Scientist: The target is a DUF1488 domain-containing protein from Vibrio: MNQSVLFSDMKTWDEQRQSIYFTAQQGGALIDCWINKAGLEALSQKPVLDGPQAIQRFEECRFDIEDLAQEQIEDEAYNEAGEIEVIISLA

The starting nanobody, numbered sequentially along its chain, is: QVQLVESGGGLVQAGGSLRLSCAASGITISIFSMAWYRQDPGKQRALVARIGIFGRTEYDDSVKGRFTISRDNAKNTVHLQMNSLKPEDTAVYYCNAQTSSGDLDYWGQGTQVTVSS

Computed backbone of the complex, before any changes:
């Protein structure tokens, strides 16, 4: 598949899910993406105490978060709801 | 003590190639975004190429297609392959290591690249 993945600038903290929602686009299709609090804390190595902090951690780490999301999109690793759940695994 | 040590710089004729290396000690680069910056006299350092923790690369427009950044986490090194060099590529090149959040930010001492016509 040669279609590029593009990410929008929007991101939203979902309090119930304890996760950041963001979107990607591939070939005109919108793709729902999530990264949870634990992932943000692991990647940033800093606590996430509330929504504003979660947004800040996302912005600081956006380059790496988008890299993983793109990889999962290219691997078609969607969950049962058709979403990309970004999982942070640091070696 | 964290050290980033650049090597591979020097004098080369236009159209030639150089391969810069950055050897890290005191950190494990696998958790750092790695980059090469250049600095011209009297100017601020400018990004040349970056490679993220998970492998995503970014290049300044002026070097796309000519330079390639790579990382070897097992050897704790980062490289910049510089092909089709031009006199305007002449600068001091610095290796940079930064955590994903940007909280830790380390720099090498730099290596001179001089491209003669």
């Amino acid at each position: 598949m040669n279609q590029s993945v593009l990410f929008s600038d929007m991101k939203t903290w979902d309090e119930q899910r304890q996760s950041i929602y963001f979107t990607a686009q591939q070939g005109g299709a919108l793709i729902d993406c999530w990264i949870n609090k634990a992932g943000l804390e692991a990647l940033s190595q800093k606590p996430v105490l509330d929504g504003p902090q979660a947004i800040q951690r996302f912005e600081e780490c956006r380059f790496d978060i988008e890299d993983l999301a793109q990889e999962q999109i290219e691997d078609e690793a969607y969950n049962e709801a058709g979403e990309i759940e970004v999982i942070i695994s640091l070696a | 003590q964290v050290q980033l040590v650049e090597s591979g710089g020097g004098l080369v004729q236009a159209g030639g190639s150089l391969r810069l290396s950055c050897a890290a000690s005191g950190i494990t680069i696998s958790i750092f975004s790695m980059a090469w910056y250049r600095q011209d006299p009297g100017k601020q350092r400018a990004l040349v190429a970056r490679i993220g923790i998970f492998g995503r690369t970014e290049y300044d427009d002026s070097v796309k297609g000519r330079f390639t950044i790579s990382r070897d986490n097992a050897k704790n090194t980062v490289h910049l392959q510089m092909n089709s060099l031009k006199p305007e590529d002449t600068a001091v090149y610095y290796c940079n290591a930064q955590t994903s959040s940007g909280d830790l930010d380390y720099w090498g001492q730099g290596t001179q690249v001089t491209v003669s016509s």

Colleague: Every structure and binding outcome here is a prediction from a modeled interface, not a measurement.

Scientist: What happens when the nanobody takes G55A and S100T?

Colleague: Predicted affinity decreases. In CDR2, G55 hydrogen-bonds through its backbone to target D67. In CDR3, S100 rests against target L43 and C61 and hydrogen-bonds to D64. Each swap adds a methyl group that might crowd its site, but the mutant has no reliable placement to check.

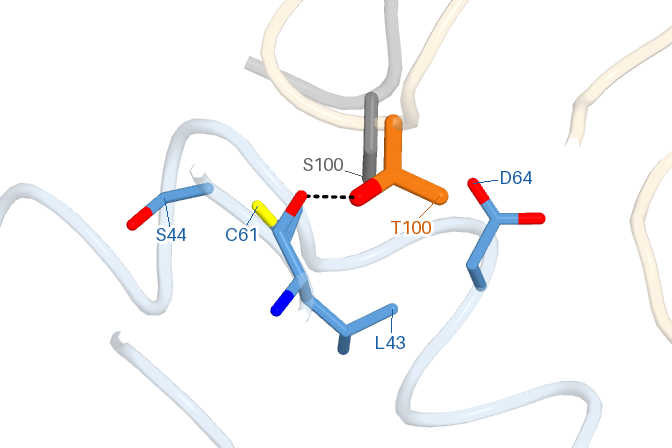
S100T near target L43, C61 and D64, with the old side chain gray, the new one orange and target residues blue. These views use one predicted model apiece and draw its polar contacts as dashes; the text follows the consensus of the predictions, so the two can differ.

Scientist: And R50K with G52D, both in CDR2?

Colleague: The pair is computed to be unfavorable. Both original residues graze target F63, and G52 also brushes D64. The new contacts are uncertain, though a side chain at 52 may lack room, and aspartate could be repelled by target D64.

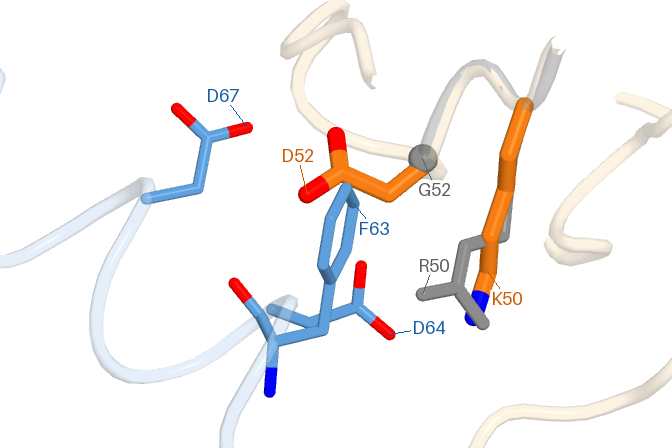
G52D and R50K laid onto the parent's pose, near target F63, D64 and D67.

Scientist: How about I53R and E58I?

Colleague: Predicted binding is essentially unchanged, so the parent stays. R53 still lies against target D64 but loses the backbone hydrogen bond, while I58 takes over E58's contact with target F63. Nanobody F54 gains a backbone hydrogen bond to target D67, and nanobody S101 leaves target E60. These shifts may cancel.

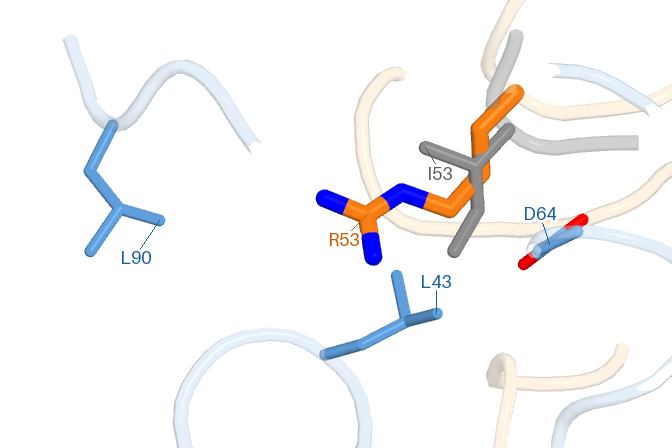
I53R beside target L43, D64 and L90.

Scientist: What do G52R and S101Y do?

Colleague: They are expected to reduce affinity. G52 sits at the edge of target F63 and D64, and S101 nestles against target S44 and E60. No dependable pose emerges. Since arginine could complement the nearby acid, bulk at either position seems a likelier problem than charge.

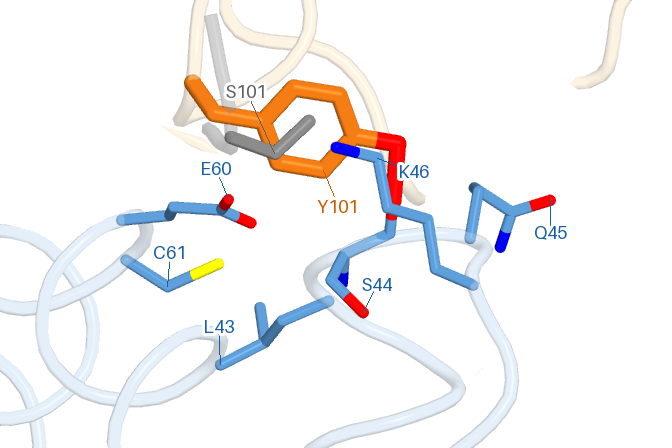
S101Y among target S44, K46 and E60.

Scientist: Suppose R56F and E58F add aromatic rings to CDR2.

Colleague: Predicted binding is reduced. R56 lies along target F63 and D67, forms a salt bridge with E66, and hydrogen-bonds through its backbone to D67. E58 also leans on target F63. The mutant's pose is unresolved, but phenylalanine cannot supply that salt bridge.

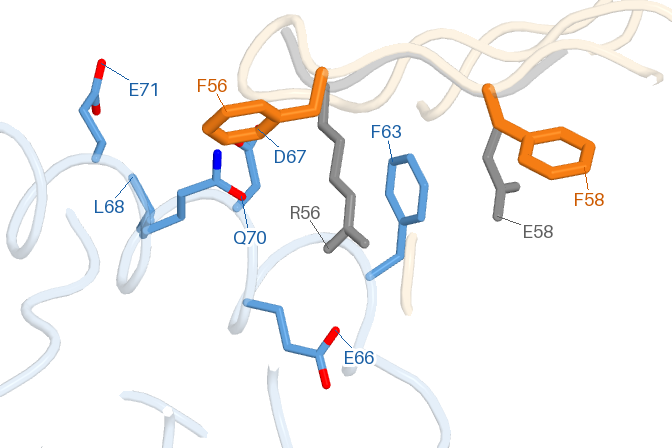
R56F and E58F laid onto the parent's pose, near target F63, E66 and D67.

Scientist: What about R56S with S100M?

Colleague: That mutant is computed to be unfavorable, and its placement is unclear. Serine lacks the reach and charge that pair R56 with target E66, while methionine lacks the hydroxyl S100 can offer target D64. Either loss could be responsible.

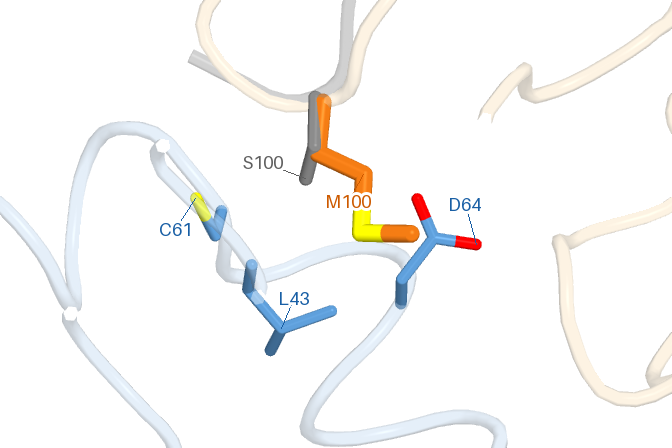
S100M near target L43, C61 and D64.

Scientist: And F54L together with R56Y?

Colleague: Predicted affinity goes down. F54 spreads across target L43, D64, L68 and L90, a largely hydrophobic patch. Leucine may cover less of it, and tyrosine removes the positive charge facing target E66. Without a trustworthy pose, both explanations are inferences.

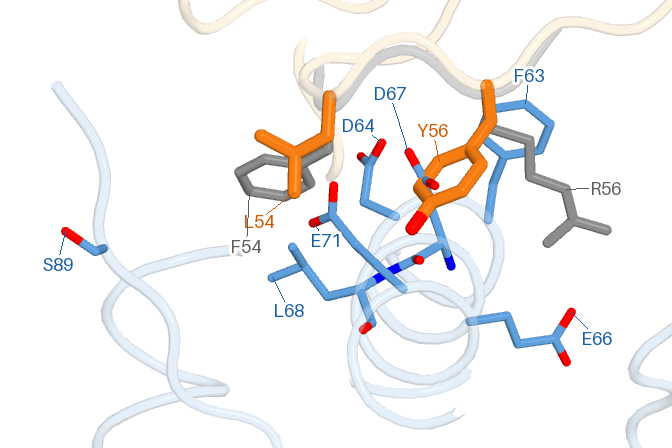
F54L and R56Y laid onto the parent's pose, near target F63, D64, E66 and L68.

Scientist: How do I53L and R56K fare?

Colleague: Predicted binding is about the same, with some doubt because the mutant cannot be placed reliably. Leucine resembles the isoleucine against target D64, and lysine retains the charge that could pair with target E66. The parent remains.

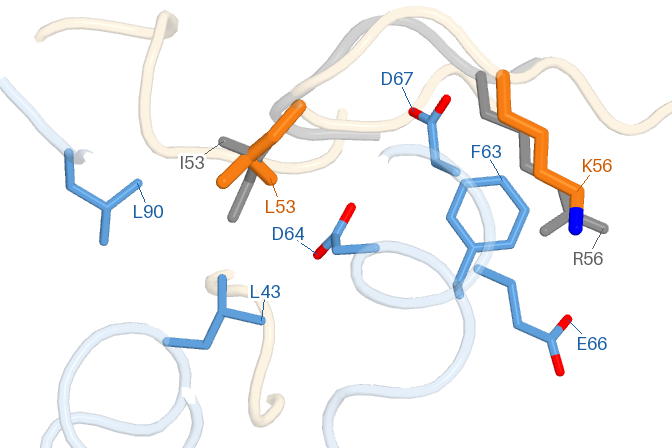
R56K and I53L near target F63, D64, E66 and D67.

Scientist: What comes of F54P and R56F?

Colleague: The combination is expected to reduce affinity. Proline replaces the ring covering the target's leucines and restricts the CDR2 backbone, while phenylalanine gives up the charge facing target E66. No convincing pose is available to tell these effects apart.

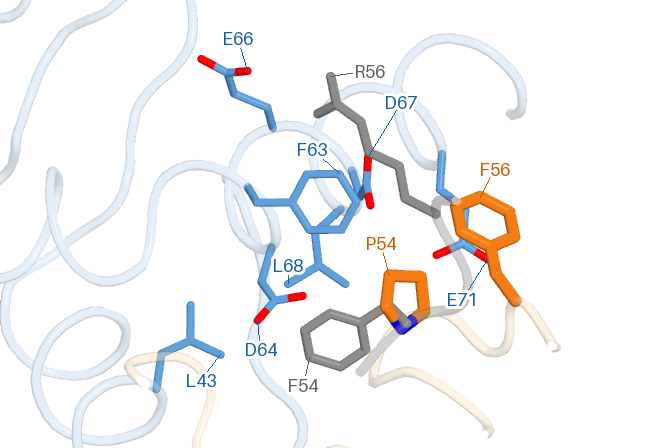
F54P and R56F near target L43, F63, E66 and L68.

Scientist: What about I29F in CDR1 and D105E in CDR3?

Colleague: Predicted affinity increases greatly, and this mutant becomes the parent. Neither position holds a steady target contact before or after. Nanobody R56 does gain a hydrogen bond to the backbone of target F63. The swaps might adjust the loops indirectly, but the contacts don't explain so large a gain or show which swap matters.

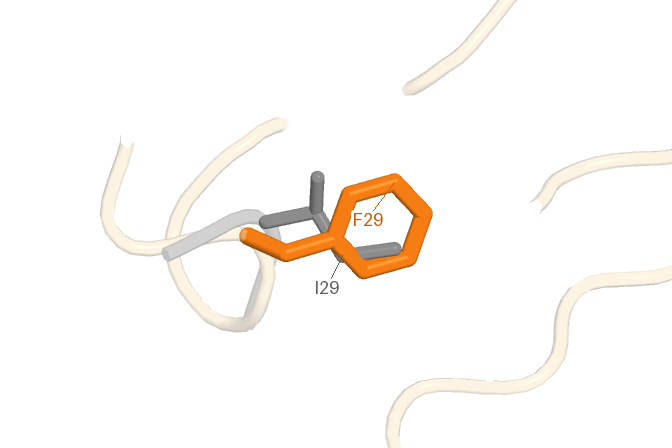
I29F, with no target residue close enough to draw.

Scientist: From that parent, what do R50L and I53L give?

Colleague: Predicted binding is improved, so both carry forward. L50 lies against target F63, as R50 does in the parent, and L53 keeps the contact and backbone hydrogen bond with target D64. An uncharged hydrophobic neighbor may suit the F63 ring better, though neither swap is assessed alone.

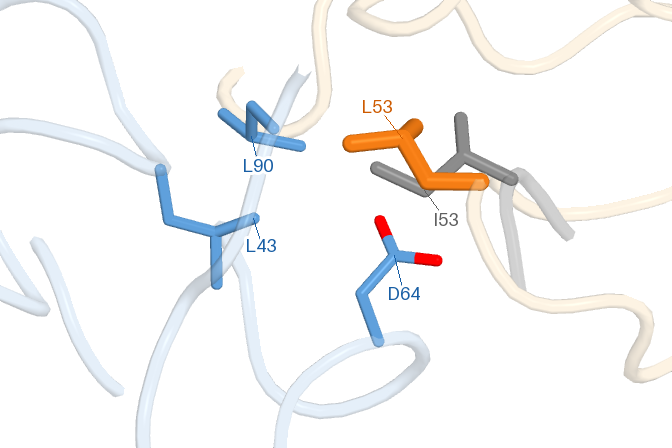
I53L beside target L43, D64 and L90.

Scientist: And S33R with D103W?

Colleague: Predicted binding is roughly unchanged, and neither swap is kept. In CDR1, S33 only skims target D64, whereas R33 forms a salt bridge with it and hydrogen-bonds to the backbone of target E60. In CDR3, W103 still touches target K46 but loses D103's salt bridge to it. The gain and loss plausibly offset each other.

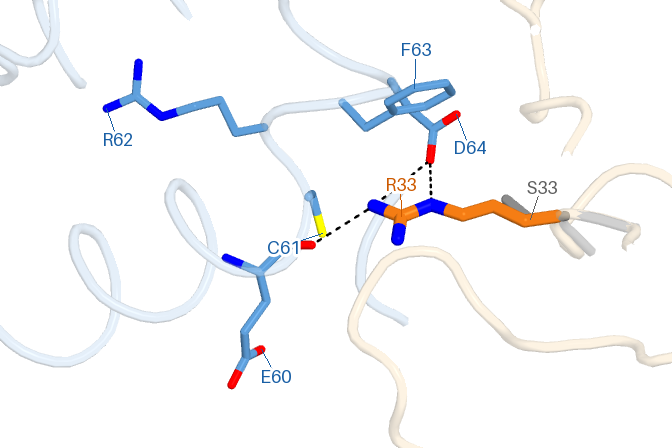
S33R near target E60, F63 and D64.

Scientist: What happens with F54Y and S100R?

Colleague: Predicted affinity decreases sharply, and the pose becomes uncertain. Tyrosine brings a polar hydroxyl toward the target leucines that F54 covers. Arginine could complement target D64, but may be too large for serine's spot against target L43 and C61.

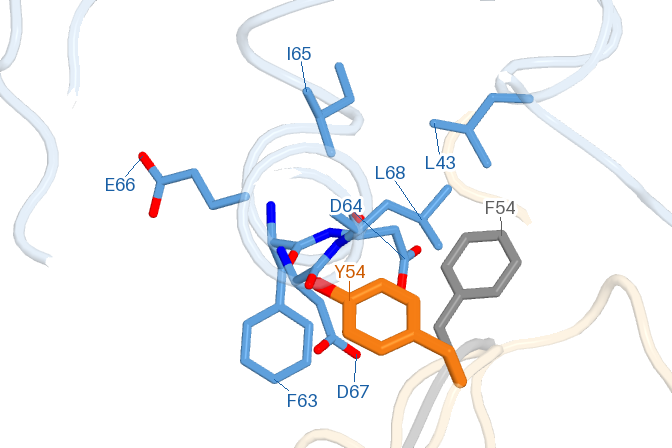
F54Y laid onto the parent's pose, near target L43, D64 and L68.

Scientist: How about S30I and S100K?

Colleague: They are computed to be strongly unfavorable. S30, in CDR1, only brushes target L90 and A91, and the new contacts cannot be established. Threonine, methionine, arginine and lysine at 100 all appear in mutants with reduced predicted binding. That suggests a tight site, although each comes with another swap.

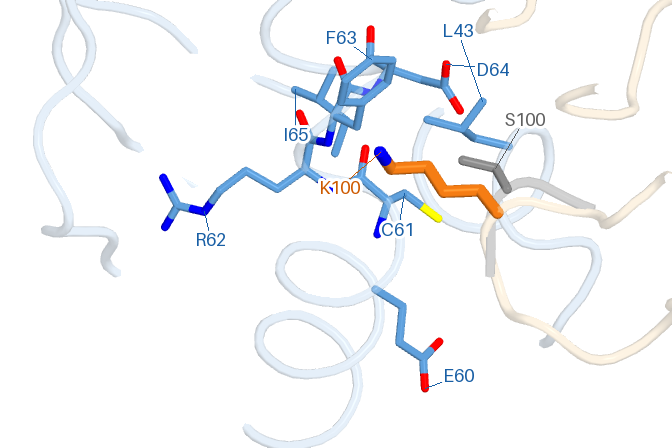
S100K laid onto the parent's pose, near target L43, C61 and D64.

Scientist: And S30G with R56P?

Colleague: Expected affinity is greatly reduced, with no settled pose. Glycine removes a side chain near target L90 and A91 and may loosen CDR1. Proline has neither arginine's charge for target E66 nor its side-chain hydrogen-bond donors, and it lacks a backbone NH to offer target D67.

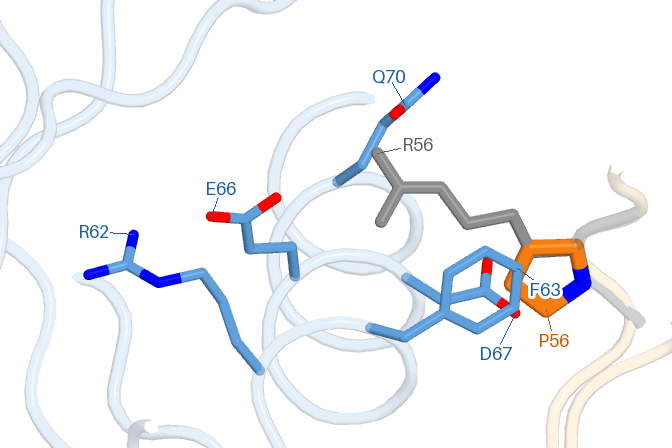
R56P laid onto the parent's pose, near target F63, E66 and D67.

Scientist: What about I31R and L53I?

Colleague: These are expected to enhance affinity, and both are kept. In CDR1, R31 grazes target Q45 and L90, as I31 does, and also reaches A91. The restored I53 lies against target D64 without the backbone hydrogen bond, while nanobody F54 gains contact with target D67. Such small shifts don't clearly explain the gain.

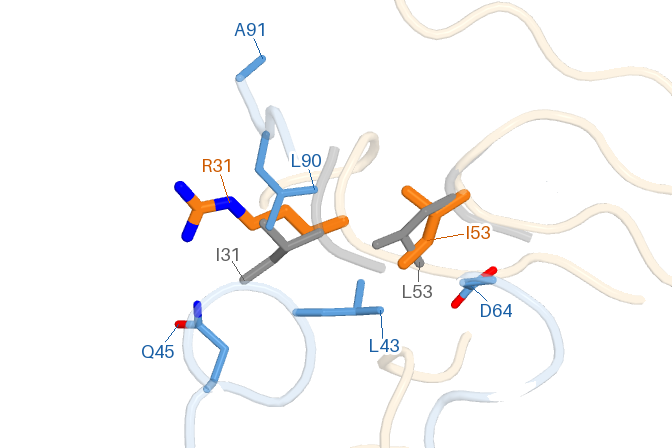
L53I and I31R near target Q45, D64, L90 and A91.

Scientist: Which design is best overall?

Colleague: This last mutant, carrying I29F, I31R, R50L and D105E. Its predicted binding is greatly improved over the start, and its interface is modeled with confidence: QVQLVESGGGLVQAGGSLRLSCAASGITFSRFSMAWYRQDPGKQRALVALIGIFGRTEYDDSVKGRFTISRDNAKNTVHLQMNSLKPEDTAVYYCNAQTSSGDLEYWGQGTQVTVSS

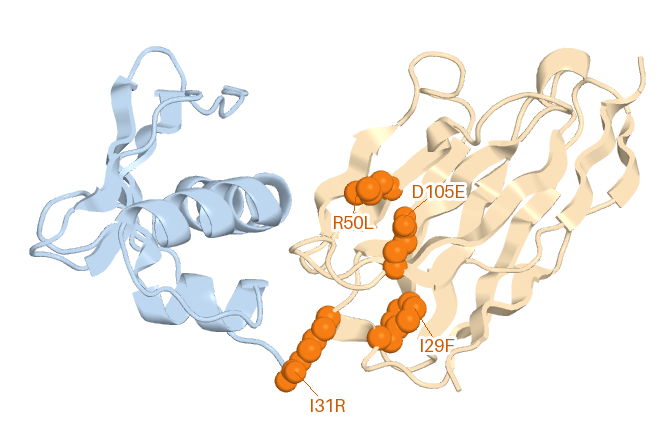
The final complex, with the target pale blue, the nanobody pale orange and side chains that differ from the start as orange spheres.

Scientist: So what does this target want from a binder?

Colleague: The predictions favor CDR2 set against the target's acidic helix around F63 to L68. They favor phenylalanine at nanobody 54 to cover target L43, L68 and L90, and a long, positive side chain at 56 for target E66. Arginine there also reaches target F63's backbone, while lysine may be tolerated. The best design has leucine at 50 against target F63, and keeps glycines at 52 and 55, the latter bonding to target D67.

In CDR3, they favor small polar residues: S100 for target D64, and S101 against target S44 and E60. An acid at 103 complements target K46. Nanobody positions 53 and 58 seem more permissive, and F29, R31 and E105 are worth retaining despite little or no direct contact.

Because the swaps come in pairs, the cautions are inferences. Still, the predictions argue against replacing nanobody F54 or S30, removing the charge at 56, or enlarging positions 52, 55, 100 and 101.